# Fitting a helical minibinder to a Sel1 repeat protein

How can a small protein cover greasy side chains without stranding the polar groups among them? That was the problem posed by this site on a Sel1 repeat family protein from Pseudoalteromonas, where leucines and aromatic rings lay close to lysines and glutamines.

The target sequence, possibly a single domain: MEKSQLDNSTSHDLEQQLLNVLEFVTAPINSEARLPETTDTAQAYKKGLYYLKEQSYPLAAKWIRLAAMSGDHKAQFYLGLLFVKGQGVPQSAFHGMAWLVLANSQGVSAAQEMIEQIKPHLSTKRIKDAQCYAATLYEQIHQLQFLSPE

The starting binder, 70 residues in three helices: SEEEERMERLAEALERISPEMAEKVSINRRIYEEAKRGGDPALTPAMMRALLRYLIEEAREILREARRRR

Computed backbone of the complex, before any changes:
């Protein structure tokens, strides 16, 4: 048994990813694939992070949710995590799955690890329903992109 | 644990990149520490890894932005 096989999604993989970042990759920056955020969305996200730092979870969830519904991919990732543990929102693996799936689909690949670990806690039907809900949220958020300032 | 110690070394390396990165690491440590106290303990290692992968991507963006400004 290769000792690194249990570590494919562990700290060894993360160390290699950090080394790649520190080598200052010359490849094109992929952040342009993400939905651009407005100043209002960025401010809501920053307020959410402030309240997370202050351990004011209900306020944090309020601002994080506002940013997530406005299309901020990082906020969608954090909102998913807040639902998984019930921090500032009712605990729900289902809602956590939906927001993490949405964040992952929009380039927050860090969500993928948590998605795979939540799956055993949900039935196959609940997983499909959460994926459908993520698609509904996507349509809801992106229906407004013709009307939204960028 | 040994995995936690390795992940802490990674977090320390990340926070040395910039003051902005240090703040993000601090926020994610608070999320992780609260998560350790509650919920299903089987999900705690996965959350630790997800938060660290997120921090690595944040570090990539910060370094990429610094390249654009030089």
């Amino acid at each position: 048994m290769e000792k690194s096989q249990l570590d494919n999604s562990t700290s060894h993989d993360l160390e290699q990813q950090l080394l790649n970042v520190l080598e200052f990759v010359t490849a094109p920056i992929n952040s342009e694939a993400r939905l651009p955020e407005t100043t209002d969305t960025a401010q809501a996200y920053k307020k959410g992070l402030y309240y997370l730092k202050e351990q004011s979870y209900p306020l944090a969830a309020k601002w994080i949710r506002l940013a997530a519904m406005s299309g901020d991919h990082k906020a969608q990732f954090y909102l998913g995590l807040l639902f998984v543990k019930g921090q500032g929102v009712p605990q729900s693996a289902f809602h956590g799955m939906a927001w993490l799936v949405l964040a992952n689909s929009q380039g927050v690949s860090a969500a993928q690890e948590m998605i795979e670990q939540i799956k055993p806690h949900l039935s196959t039907k609940r997983i499909k329903d959460a994926q459908c809900y993520a698609a509904t949220l996507y349509e809801q958020i992106h229906q407004l992109q013709f009307l939204s300032p960028e | 644990s040994e995995e936690e110690e390795r992940m802490e070394r990674l977090a320390e390396a990340l926070e040395r990149i910039s003051p902005e990165m240090a703040e993000k690491v601090s926020i994610n440590r608070r999320i992780y520490e609260e998560a350790k106290r509650g919920g299903d303990p089987a999900l705690t290692p996965a959350m630790m890894r997800a938060l660290l992968r997120y921090l690595i991507e944040e570090a990539r963006e910060i370094l990429r932005e610094a390249r654009r400004r030089r």

Every structure and outcome here came from computation, and nothing was measured. A script made changes to the binder, each time building on the incumbent, the best design so far, and each new design was compared with it.

## Helices 2 and 3 across the site

K24L+R53H was predicted to boost binding greatly and became the incumbent. The binder's Lys24 had made no steady contact, whereas leucine grazed target Leu49 and Tyr78. At position 53, histidine gave up arginine's salt bridge to target Asp13, kept Leu14 and Ala110, and added Ser109. Binder Met47 lost touch with target Met114. A greasier 24 or a more compact 53 may have helped, but neither was tested alone.

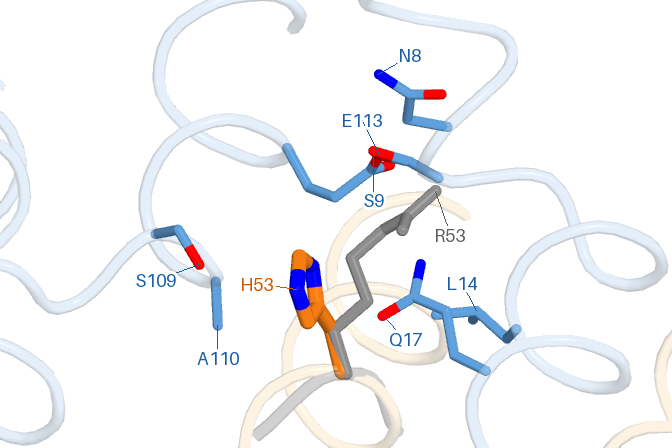
R53H near target Leu14, Ser109 and Ala110, with the old side chain gray, the new one orange and target residues blue. Only one of the repeated predictions is pictured each time, with dashes for its possible hydrogen bonds; a bond that most other predictions lack is treated as absent in the text.

E20Y+A35Q came out far behind in the prediction, with no reliable placement on the target. The binder's Glu20 had only brushed target Ser31, while Ala35 lay against target Lys85 and hydrogen-bonded to it through the backbone. Glutamine may have crowded that close approach, or the tyrosine may have fitted poorly.

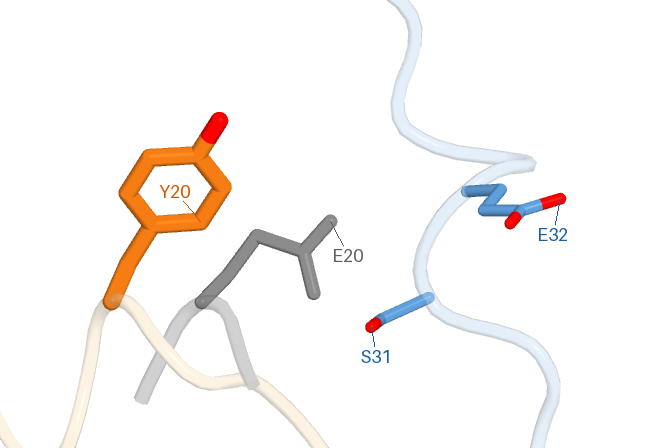
E20Y, overlaid on the incumbent's pose, beside target Ser31 and Glu32.

For E34S+I62E, the predicted effect was strongly negative, and the pose became uncertain. Serine was perhaps too short to cover target Tyr57 and Gln87 as the binder's Glu34 had. Its Ile62 had only skimmed target Ile29 and Arg34, but a charge there might have disturbed the binder's own packing.

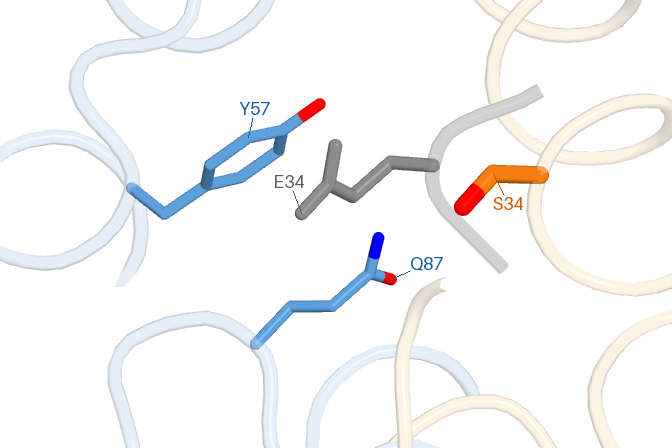
E34S, overlaid on the incumbent's pose, with target Tyr57 and Gln87.

P19D+E20F was heavily disfavored by the calculation, which found no convincing arrangement. Both original residues had merely grazed target Ser31, so their contacts explained little. An aromatic ring at binder position 20 had now appeared in two losing designs, though never alone.

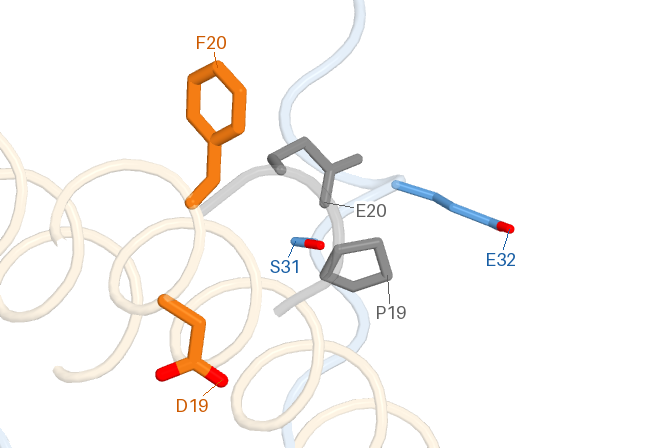
P19D+E20F, overlaid on the incumbent's pose, near target Ser31 and Glu32.

L24E+A59K was far inferior by the score and could not be placed with confidence. Glutamate would have brought a charge to where leucine met target Leu49 and Tyr78, plausibly a costly place to shed water. The binder's Ala59 had made no lasting contact, although lysine there could also have contributed.

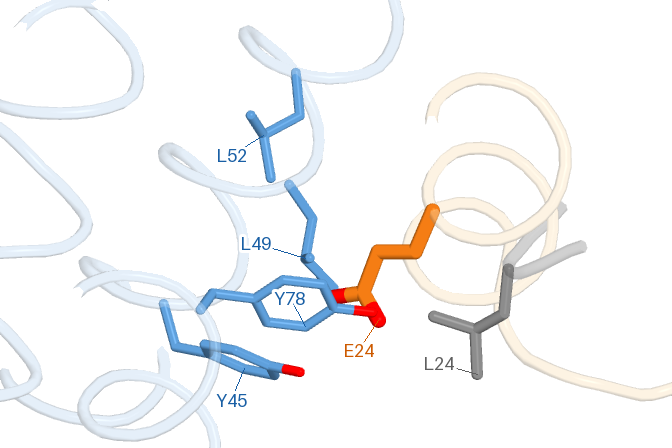
L24E, overlaid on the incumbent's pose, among target Tyr45, Leu49, Leu52 and Tyr78.

## Beside the target's Gln117 and Phe77

A46K+E65I was predicted to diminish binding sharply, leaving the pose unresolved. The binder's Ala46 had rested on target Gln117, while its Glu65 had no regular partner. A long, charged lysine at the contacting position was the likelier culprit.

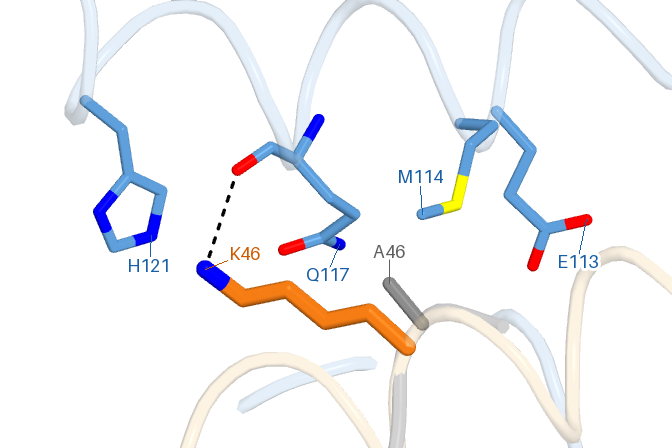
A46K near target Glu113, Met114, Gln117 and His121.

The calculation strongly disfavored I17N+L43I and gave no trustworthy complex. The binder's Ile17 had covered target Leu22, a job poorly suited to polar asparagine. Its Leu43 had leaned on target Gln117 and His121, and isoleucine, which branches nearer the backbone, may not have matched that shape.

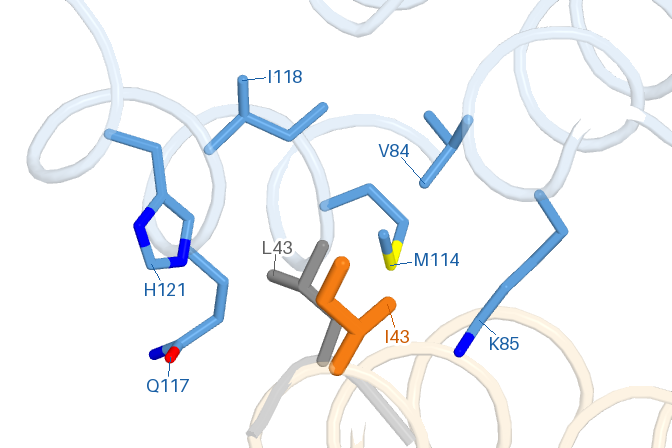
L43I, overlaid on the incumbent's pose, facing target Gln117 and His121.

A35E+A50L also fell far behind in the prediction, without a dependable pose. The binder's Ala35 had sat against target Lys85, and its Ala50 against Phe77 and Glu113. Glutamate might have paired with the lysine, and leucine might have covered the ring, but both needed room that perhaps did not exist.

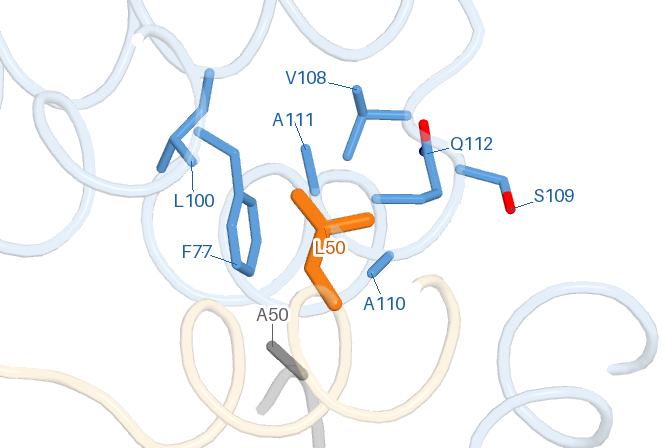
A50L, overlaid on the incumbent's pose, near target Phe77, Val108 and Ala110.

Y54F was predicted to boost binding by a wide margin and became the incumbent. Removing the hydroxyl cost a hydrogen bond to target Tyr45, yet the ring stayed against Lys74, Phe77 and Tyr78 and gained Val108. Elsewhere, binder His53 gained a hydrogen bond to target Glu113, while binder Gly38 lost its backbone bond to Lys85 and binder Arg49 stopped packing against Glu113. This single change earned the credit, probably because a nonpolar ring settled better into the pocket. A hydrogen bond does not always repay the cost of burying a polar group.

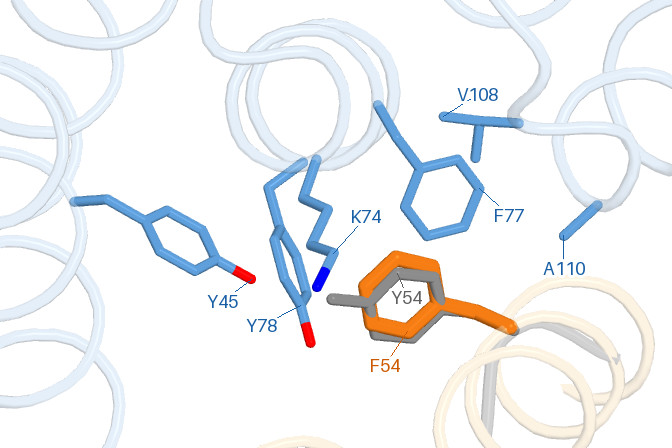
Y54F among target Tyr45, Lys74, Phe77, Tyr78 and Val108.

## Helix 2 and the flanks of helix 3

The predicted effect of I27V+E58D was severely negative, and no clear pose emerged. Each change removed one carbon. The binder's Ile27 had spanned target Leu49, Leu52 and Lys53, and its Glu58 had formed a salt bridge with target Lys74. Either shorter side chain may have failed to reach.

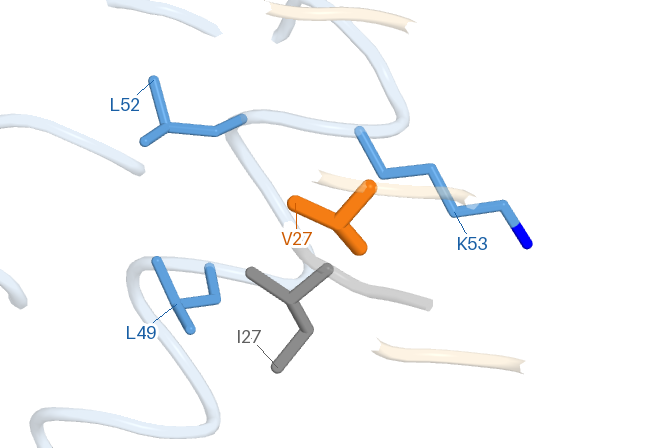
I27V opposite target Leu49, Leu52 and Lys53.

E34D came out about level in the prediction, so the incumbent stayed. Glutamate had lain against target Tyr57 and Gln87. Aspartate kept Tyr57, let go of Gln87, and hydrogen-bonded to Gln55 and Tyr57, apparently an even trade.

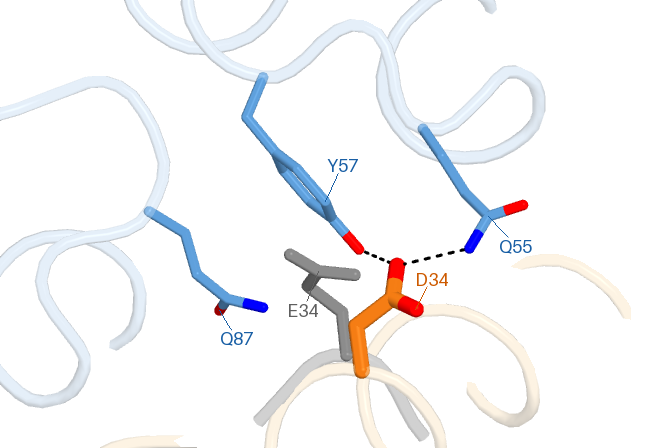
E34D with target Gln55, Tyr57 and Gln87.

I27Y+E57S was much inferior by the score, its placement in doubt. Tyrosine may have overfilled isoleucine's seat on target Leu49, Leu52 and Lys53. Serine, meanwhile, replaced the binder's Glu57, which had hydrogen-bonded to target Ser109, so the blame could not be divided.

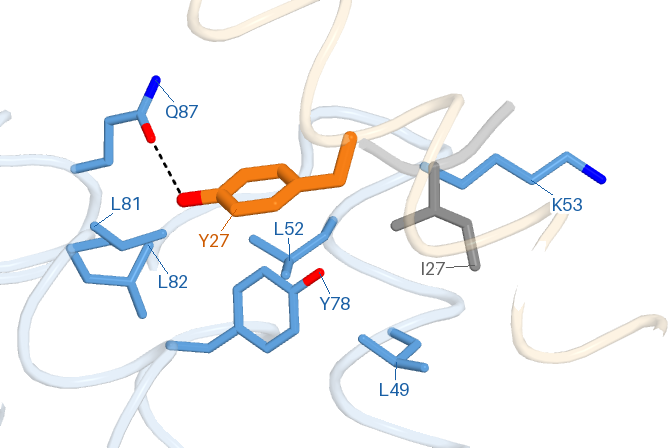
I27Y near target Leu49, Leu52, Lys53 and Tyr78.

A46L+R49F was predicted to diminish binding substantially, and the binder shifted. Leucine still met target Gln117, as alanine had. Phenylalanine only grazed target Glu113, losing arginine's salt bridge there and its contacts with Thr10 and Leu14. Binder His53 gained packing against Glu113, but in helix 1, Met7 left target Ser11 and Leu14, and Leu10 left target Leu18. Lost charge pairing, added bulk, or both may have dislodged the binder.

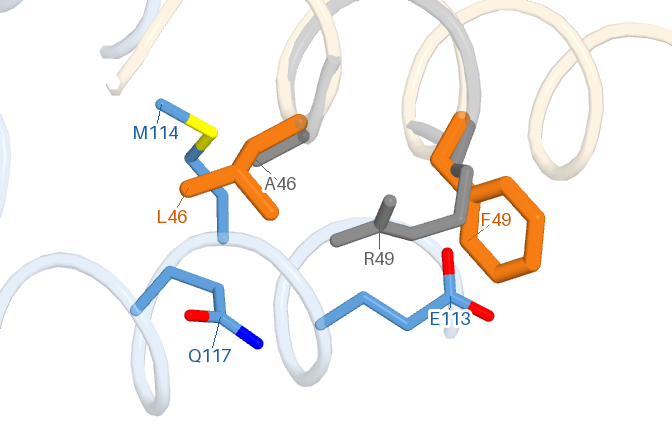
A46L+R49F near target Glu113, Met114 and Gln117, with the old binder overlaid on the new pose.

## The Gln87 rim and the outer half of helix 3

S26E+E34N was favored by the calculation, a plain gain that made it the incumbent. Neither serine nor glutamate at binder position 26 held a steady contact. Asparagine kept glutamate's packing on target Tyr57 and Gln87 and added a hydrogen bond to Gln87. Binder Gly38 recovered its backbone bond to target Lys85, and binder Ala46 and Met47 picked up Met114, though Arg49 lost target Leu14. An amide, able both to donate and to accept hydrogen bonds, may have suited this rim, but an indirect role for Glu26 remained possible.

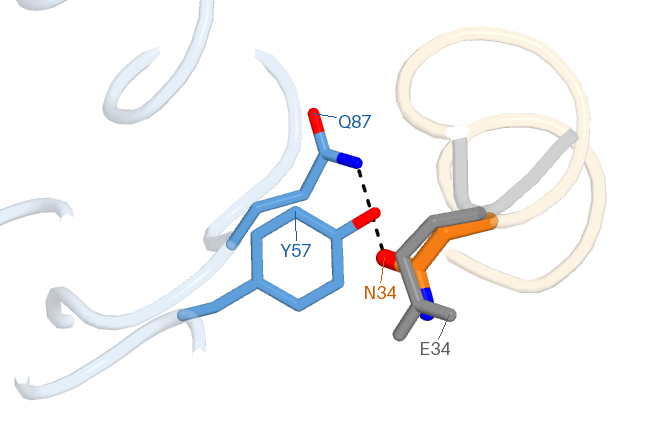
E34N beside target Tyr57 and Gln87.

F54Y+E58Q came out well behind in the prediction, with a large loss and no credible pose. It returned the hydroxyl to the pocket formed by target Lys74, Phe77, Tyr78 and Val108, and removed the charge that had paired with Lys74. The result agreed with the earlier preference for phenylalanine, although glutamine could have added to the damage.

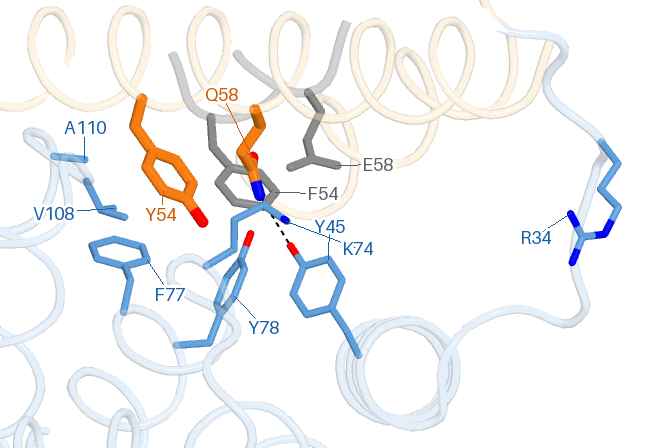
F54Y+E58Q near target Lys74, Phe77, Tyr78 and Val108.

E65L+A66I left predicted binding essentially unchanged, and the incumbent was kept. The binder's Glu65 had by then been brushing target Arg34 and Leu35, and its Ala66 had no stable contact. Neither replacement engaged the target steadily, so the extra hydrophobic surface seemingly had nothing to cover.

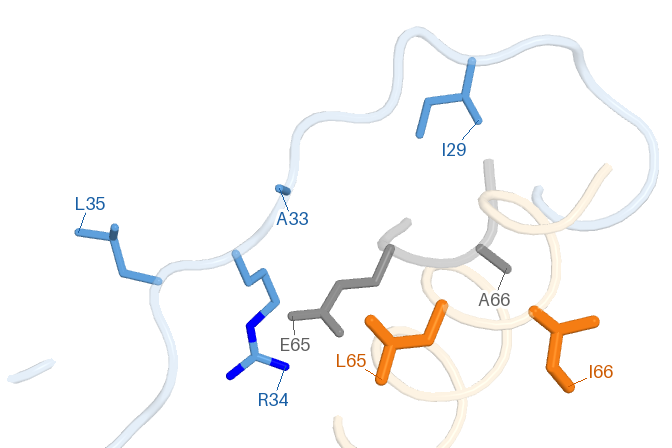
E65L+A66I near target Ile29, Ala33, Arg34 and Leu35.

## What the target asked of a binder

The best design carried K24L+S26E+E34N+R53H+Y54F. It was far superior to the start by the score, with a confidently predicted interface.

Its sequence: SEEEERMERLAEALERISPEMAELVEINRRIYENAKRGGDPALTPAMMRALLHFLIEEAREILREARRRR

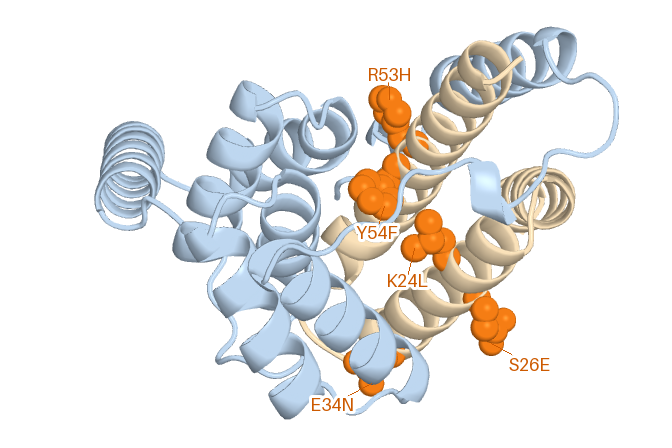
The final complex, with the target pale blue, the binder pale orange and side chains that differ from the start as orange spheres.

The predictions favored a closely fitted nonpolar center. The clearest preference was for phenylalanine at binder position 54, against target Phe77, Tyr78 and Val108. Binder Leu24 and Ile27 covered target Leu49, while Ile17 and Leu43 packed on target Leu22 and Gln117, respectively.

Around that center, they favored polar side chains with partners in reach: binder Asn34 with target Gln87, His53 with Ser109 and Glu113, Arg49 with Glu113, and Glu58 with Lys74. They also favored keeping alanine at the binder's close approaches, positions 35, 46 and 50.

Most warnings came from paired changes and so remained tentative. The calculations argued against enlarging those alanines, resizing Ile27, placing a charge at 24 or a ring at 20, and disturbing the salt bridges at 49 and 58. The firmest warning was against a hydroxyl on the ring at 54, even one that made a hydrogen bond.